Side-chain substitutions in a minibinder against single-stranded DNA-binding protein

The target, single-stranded DNA-binding protein, had this sequence: MNLNKVFLIGRVASDIEMLTTQTGRKVCKISLATNRYWKGQDGSKREEATFHSVVLWERLADVVNSYSSKGSVLLIEGRIQNRSYEDKEGRKRYISEVIAENVQLGPRASSQVPGKKTEEREEELPVIDEDEIDIKDIPF

The starting binder, 73 residues long, had this one: GYSPKQLREMAADKREYLEMAAFQGRAIKFLQRSFKKNPGISDDQRRAIYDGLFEFAYQEFKPIGERFRKAAQ

Backbone model:
């Protein structure tokens, strides 16, 4: 029995950059900001922003690159991927990322060009088998 | 009475409200599909995820709703 699911809803906090791996796979990475609200012990209202590194592959990358920009709302369904690498000084570094498995575009800004396609693509999202994504293929 | 600028602002607020409502509907369907594919997500977890969506929508709607109600007076 295993379960690795994450749901994020927030706003794109970075420019969206589309890249291609050495094997020709499309990928983009975004920073997604989510907010948490609570009351402190003194009764004050508290707010905390968290920035999530989200990796999107293939058609999910195409959708986000085509229809989103900094400030856009996204609902992300994905999984946590923890990985490590050695830096130039030989130190082991750890990266925690959310690998997107599905995405829902947020409300359209009044100046957005494309419309109907995103609303009707719930079952037509690309058949990207996330189990086929090799972590060594990630260009960042 | 309302000025022409106020009427344009009210129309823009109405469009933004309707777009957020449409998004909320799409998000609910998106989550329902995910829960069907992932039966290991418990009812309590599903409720918490829905509550997260509704809280996000509330925070985004709140400024729009206040302008809309004020304009309707």
């Amino acid at each position: 029995m295993n379960l690795n699911k994450v749901f994020l809803i927030g706003r794109v906090a970075s420019d969206i950059e589309m890249l291609t791996t050495q094997t020709g796979r499309k990928v983009c990475k975004i920073s997604l900001a989510t907010n948490r609200y609570w009351k402190g012990q003194d009764g004050s209202k508290r707010e905390e922003a968290t920035f999530h590194s989200v990796v999107l592959w293939e058609r999910l990358a195409d959708v986000v690159n085509s229809y989103s920009s900094k400030g856009s709302v996204l609902l992300i369904e994905g999984r946590i991927q923890n990985r490590s690498y050695e830096d130039k000084e030989g130190r082991k570094r750890y990266i925690s990322e959310v690998i997107a498995e599905n995405v829902q575009l947020g409300p359209r800004a009044s100046s957005q060009v494309p419309g109907k396609k995103t609303e009707e693509r719930e079952e037509e999202l690309p058949v990207i088998d996330e189990d086929e994504i090799d972590i060594k293929d990630i260009p960042f | 009475g309302y000025s022409p600028k106020q009427l344009r602002e009210m129309a823009a607020d109405k469009r933004e409200y309707l777009e957020m409502a449409a998004f909320q509907g799409r998000a609910i369907k998106f989550l329902q599909r995910s829960f069907k594919k992932n039966p290991g997500i418990s009812d309590d977890q599903r409720r918490a995820i829905y509550d997260g969506l509704f809280e996000f929508a509330y925070q985004e709607f709140k400024p729009i709703g206040e302008r809309f109600r004020k304009a309707a007076q």

The site was a stretch of β-sheet, with target residues Phe7, Ile9, Val73 and Leu75 forming a hydrophobic patch near the charged Arg11 and Glu77. The binder's first helix lay against the sheet, reaching target residues Asn102 to Pro107, while its second extended to target Tyr37. All structures and effects on binding here are a prediction model's presumably reasonable guesses, and none was measured.

Each mutant was built on the best design so far and compared with it, and only advantageous ones were carried forward. Substitutions always refer to the binder.

The first mutant, Gln59His in the second helix, was predicted to be tolerated, with no real gain. The binding pose shifted, but histidine rested against target Tyr37 as glutamine had.

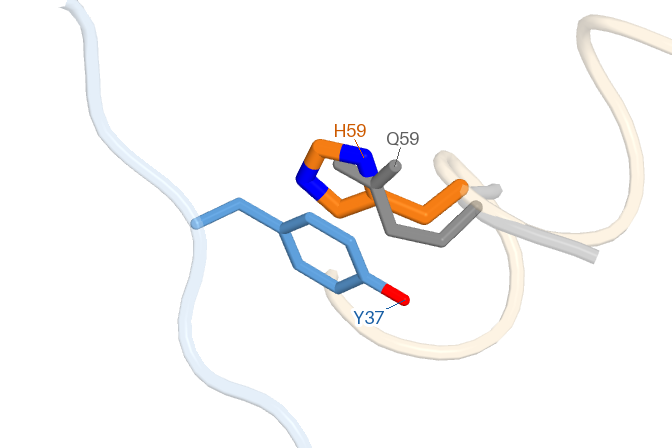
Gln59His beside target Tyr37, with the old binder overlaid on the new pose, the old side chain gray, the new one orange and target residues blue. Throughout, dashed lines are the polar contacts of just the one model drawn; the text counts only contacts that most of the models share.

Ala27Ser together with Gln59His was predicted to be advantageous. In the first helix, Ala27 had only grazed target Leu75, and serine brushed target Gln104 as well, while His59 again met target Tyr37. Since His59 alone had changed little, the serine probably mattered, alone or in combination, perhaps by offering a small polar group near the glutamine. This became the best design so far.

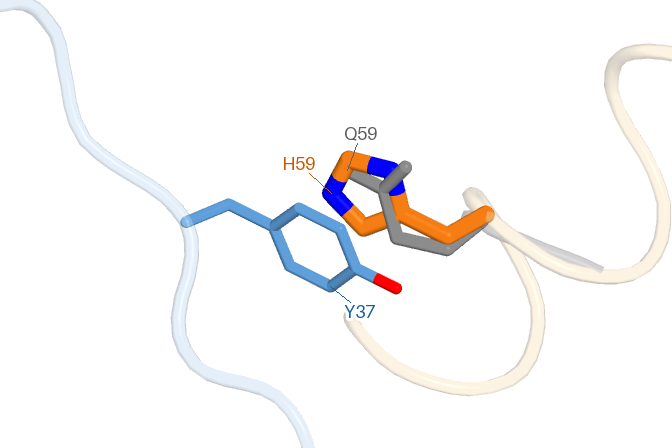
Gln59His and target Tyr37, with the old binder overlaid on the new pose.

Tyr50Leu with Pro63Lys, both in the second helix, was predicted to be advantageous. Neither residue at 50 held a lasting target contact, and Lys63 just reached target Tyr37, which proline had not. As the pose moved, binder Phe23 and Leu31 gained target Leu75 and binder Glu19 met target Pro107, while binder Phe35 left target Phe7. Proline disrupts helical hydrogen bonding, so its removal may have helped, but neither substitution was tested alone. Both were carried forward.

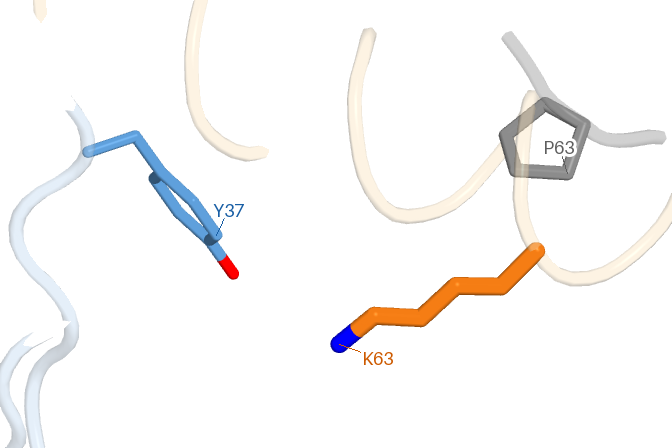
Pro63Lys near target Tyr37.

Arg26Leu with Arg67Tyr was predicted to be tolerated. In the first helix, leucine lay against target Gln104 as arginine had, suggesting that this contact needed no charge. Position 67, late in the second helix, traded a faint contact with target Ser110 for equally faint ones with target Gln112 to Pro114.

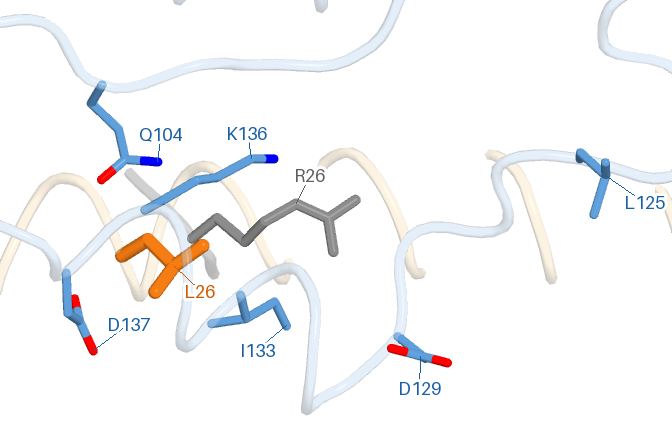
Arg26Leu with target Gln104 and more distant sequence positions, including Leu125 and Asp129.

Lys37Arg, at the end of the first helix, was predicted to be neutral. Lysine had no stable partner, whereas arginine formed a salt bridge with target Glu77. Exposed ion pairs compete with water, which may explain the lack of benefit.

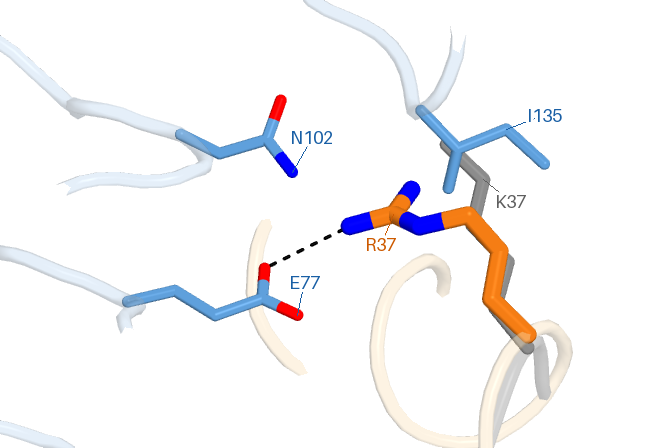
Arg37 of the Lys37Arg mutant with target Glu77, Asn102 and Ile135.

The pair Arg15Tyr and His59Phe was predicted to be tolerated. Tyr15, in the first helix, hydrogen-bonded to target Arg108 and leaned on target Ser110, where arginine had made no regular contact. Phenylalanine kept the contact with target Tyr37, which apparently suited polar and nonpolar partners alike.

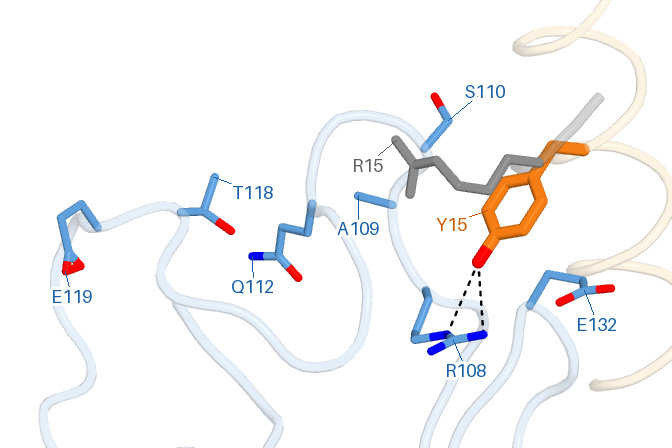
Arg15Tyr near target Arg108, Ala109 and Ser110.

Met20Asp with Asn38Trp was predicted to be severely damaging. Met20, in the first helix, had rested on target Pro107, and Asn38, in the loop between the helices, had skimmed target Lys5 and Glu77. The mutant could not be placed reliably, so its contacts are unknown. A charge against proline's nonpolar ring, a bulky indole in the loop, or both could have been responsible.

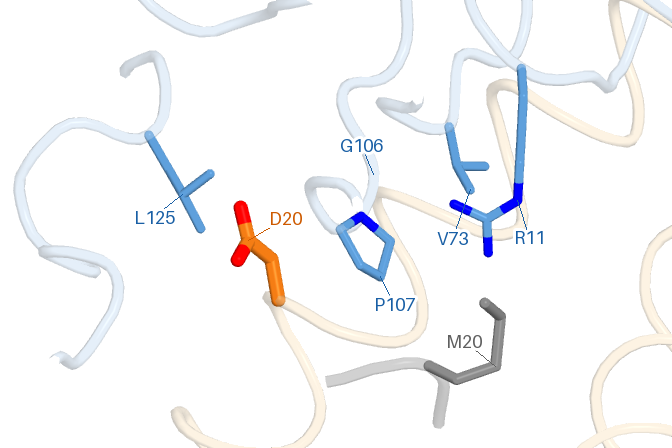
Met20Asp overlaid on the earlier design's pose, near target Val73, Gly106 and Pro107.

Phe30His with Arg67Gln was predicted to be tolerated. From the first helix, Phe30 had covered target Leu75, Glu77 and Asn102 to Gln104. Histidine lost the Gln104 contact but kept the rest, now hydrogen-bonding to Glu77, so a polar ring seemed to suit this partly polar surface too. Position 67 stayed marginal, brushing target Gln112 instead of Ser110.

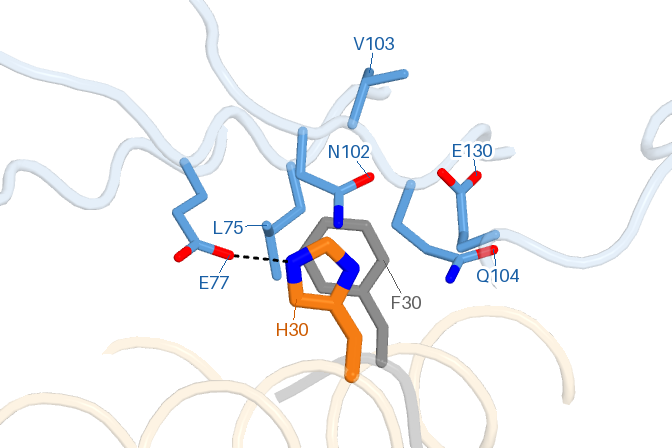
Phe30His with target Leu75, Glu77 and Asn102 to Gln104.

For Gly25Ala with Ile41Leu, the predicted effect was neutral. Position 25, in the first helix, engaged the target in neither form. In the loop, leucine replaced isoleucine against target Phe7, preserving a hydrophobic contact of similar size.

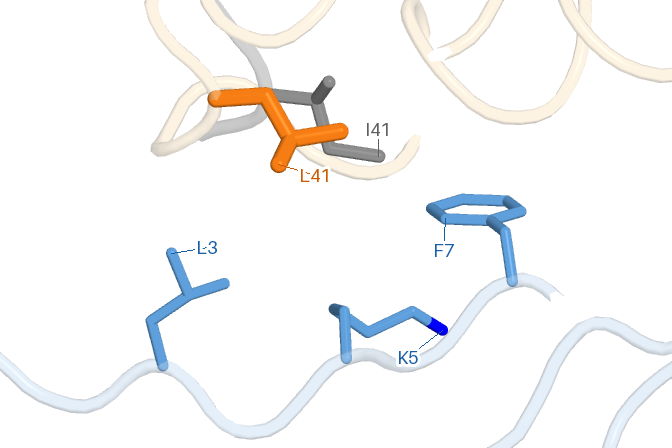
Ile41Leu near target Leu3, Lys5 and Phe7.

Phe30Leu with Phe56Leu was predicted to be strongly damaging. Leu30 retained most of the old contacts but lost target Val103, and Leu56, in the second helix, still touched target Ile9 and Val73. The pose moved, and binder Phe23 lost target Pro107 while gaining target Leu74. Leucines may have covered the sheet less fully than flat rings, which would fit the tolerance of His30, although the loss cannot be assigned to either position.

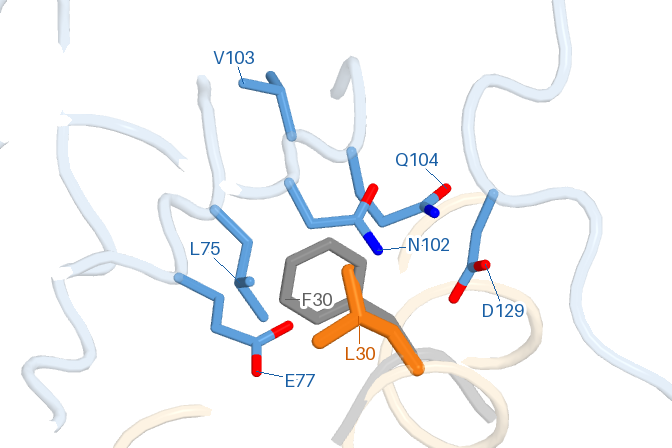
Phe30Leu with target Leu75, Glu77 and Asn102 to Gln104.

Gly40Ala, in the loop, was predicted to be tolerated. Its methyl group firmed up glycine's glancing contacts with target Met1 and Leu3, but the end of the target chain may be too mobile to reward this.

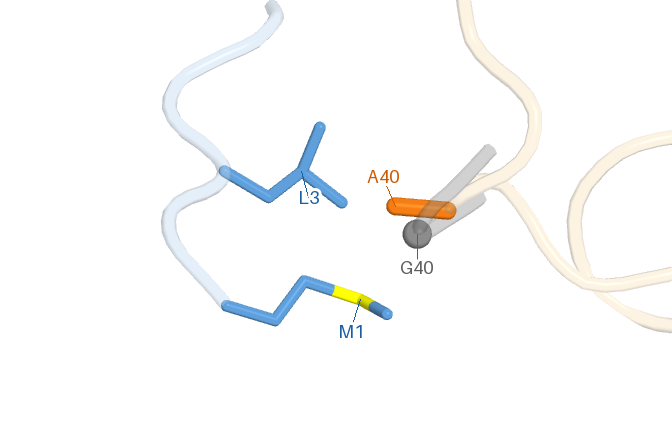
Gly40Ala beside target Met1 and Leu3.

Ser27Met with Asn38Gln was predicted to be highly damaging. Serine had lightly touched target Leu75 and Gln104, whereas methionine pressed on target Ile9 and Leu75, and binder Phe23 lost its own contact with Leu75. Gln38 lay against target Lys5 and no longer brushed target Glu77. Methionine may have crowded the interface, but both mutants that replaced Asn38 fared badly, so the loop was also suspect.

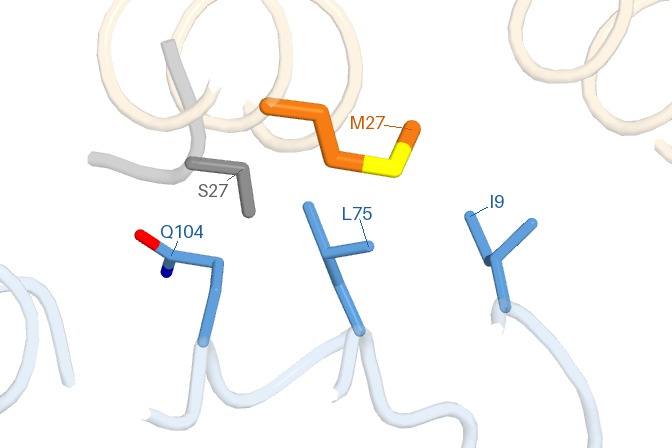
Ser27Met with target Ile9, Leu75 and Gln104.

Asp13Ala, in the first helix, was predicted to be advantageous. The pose shifted, but neither residue made a consistent target contact, so the contacts do not explain the gain. Alanine favors helices more than aspartate does and may have steadied the binder. This mutant became the best design so far.

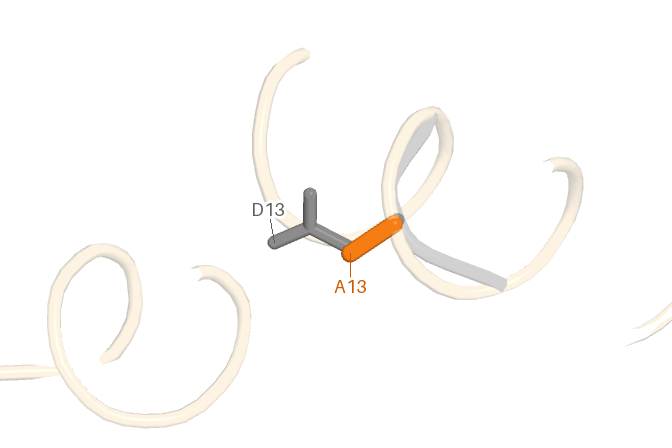
Asp13Ala, with the old binder overlaid on the new pose and no target residue close enough to show.

Lys14Trp with Ser34Asn, both in the first helix, was predicted to be damaging. Tryptophan reached target Ile138 to Phe140 in the C-terminal tail, where lysine had no steady partner. Asparagine kept serine's contact with target Phe7 and hydrogen bond to target Glu77, but also pressed against that glutamate, and binder Asn38 lost target Lys5. Position 34 may have been short of room, though the tryptophan could equally have been responsible.

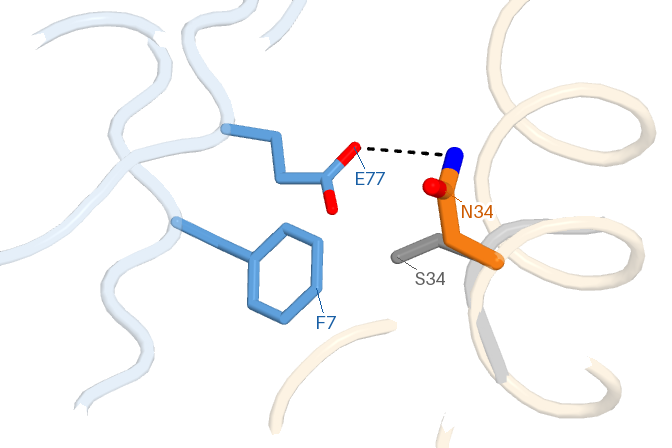
Ser34Asn with target Phe7 and Glu77.

Leu7Ala, early in the first helix, was predicted to be tolerated. Neither side chain held the target, so trimming it presumably removed little from the interface.

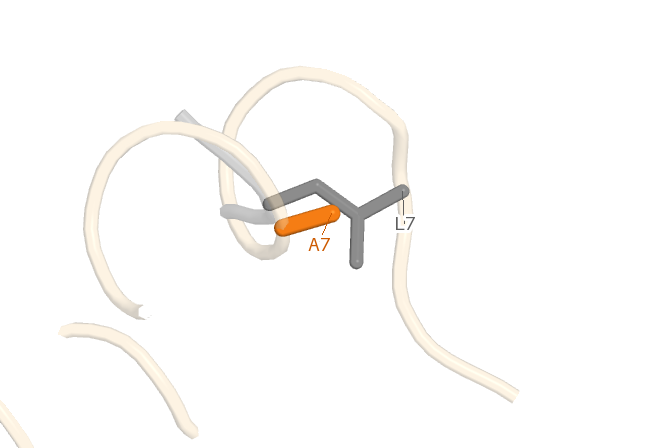
Leu7Ala, with the old binder overlaid on the new pose and no target residue within drawing range.

Glu55His, in the second helix, was predicted to be neutral. Histidine gave up glutamate's slight contact with target Tyr37. Elsewhere the binder picked up Ile128 and Ile135 in the target's tail, to no evident benefit.

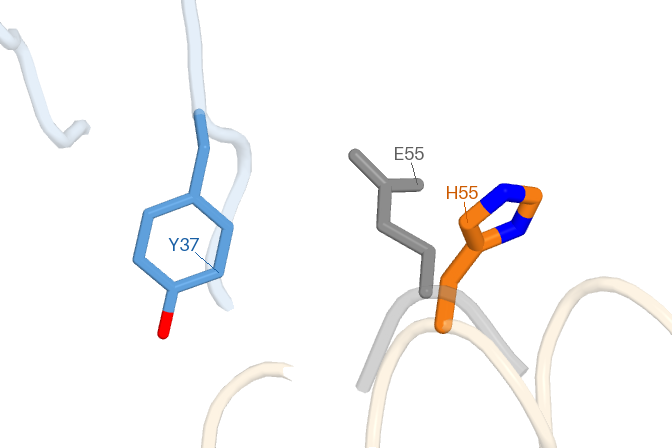
Glu55His and target Tyr37.

Lys14Met with Phe68Tyr was predicted to be tolerated. Neither position, one on each helix, had a persistent target contact before or after. Binder Arg26 gained a hydrogen bond to target Gln104 without improving the outcome.

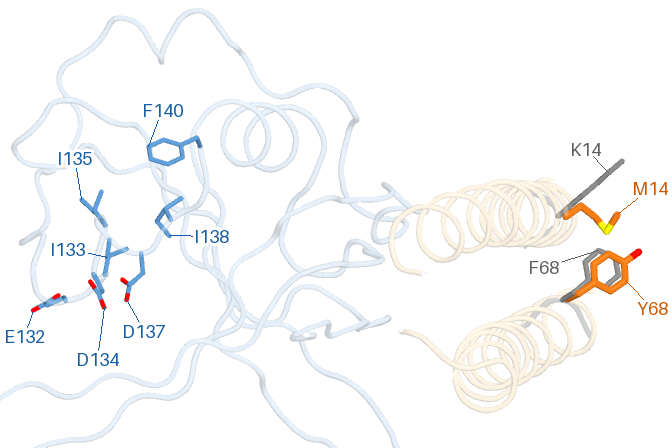
Lys14Met and Phe68Tyr with target tail residues including Ile133, Ile135 and Phe140.

Arg26Ser was predicted to be tolerated. Arginine had lain along target Gln104 and hydrogen-bonded to the backbone of target Leu105, whereas serine only grazed Gln104. As with leucine here, the result suggested that arginine was dispensable despite its contacts.

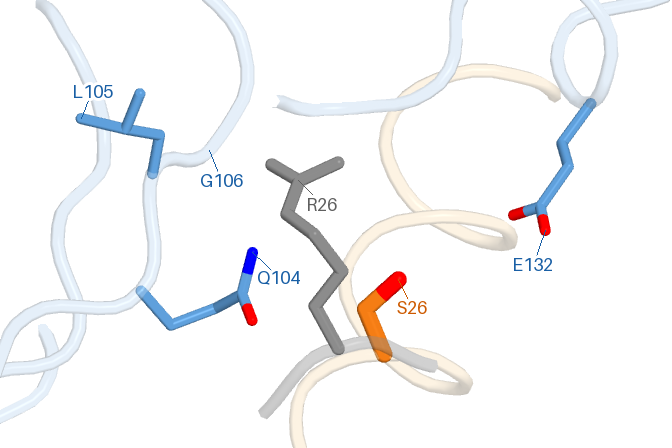
Arg26Ser near target Gln104, Leu105 and Gly106.

Arg8Asn, in the first helix, was predicted to be neutral. Neither residue had a regular target partner, and losing the charge made little apparent difference.

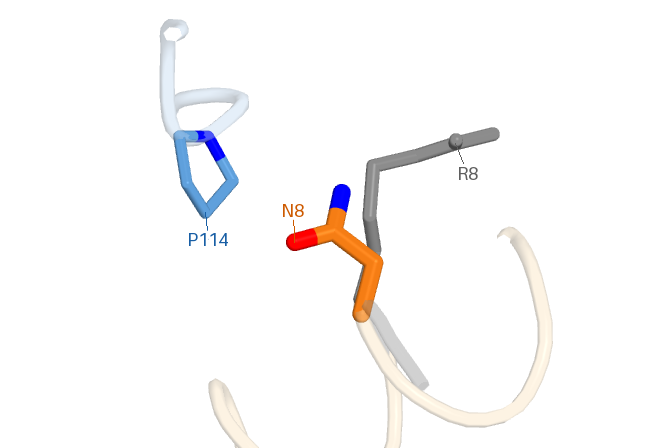
Arg8Asn and target Pro114, with the old binder overlaid on the new pose.

The best design overall carried Asp13Ala, Ala27Ser, Tyr50Leu, Gln59His and Pro63Lys. It was predicted to be far better than the start, with a confidently modelled interface, and had this sequence: GYSPKQLREMAAAKREYLEMAAFQGRSIKFLQRSFKKNPGISDDQRRAILDGLFEFAYHEFKKIGERFRKAAQ

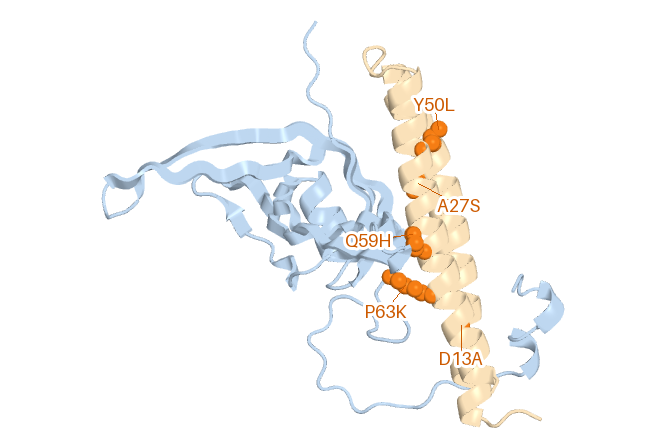
The final complex, with the target pale blue, the binder pale orange and side chains that differ from the start as orange spheres.

Against this target, the predictions favor hydrophobic cover of the sheet. Binder Phe23, never substituted, spanned target Ile9, Val73, Leu75 and Gln104 to Pro107. Around it, binder Leu31, Ile41 and Ile49 met target Phe7, binder Leu53 and Phe56 met target Ile9, and binder Met20 met target Pro107. The favored pattern has flat rings at 30 and 56, with histidine acceptable at 30, a small residue at 27, and isoleucine or leucine at 41. Polar anchors in the model were binder Ser34 with target Glu77 and binder Glu60 with target Arg11, the latter untested. Positions 26 and 59 were permissive, and helix-friendly residues away from the main contacts, such as Ala13, appeared useful.

The predictions argue against shrinking both rings to leucine and, tentatively because these came in pairs, against a charge at 20 or larger side chains at 27, 34 and 38. Extra contacts with the target's tail or N-terminus brought no predicted advantage.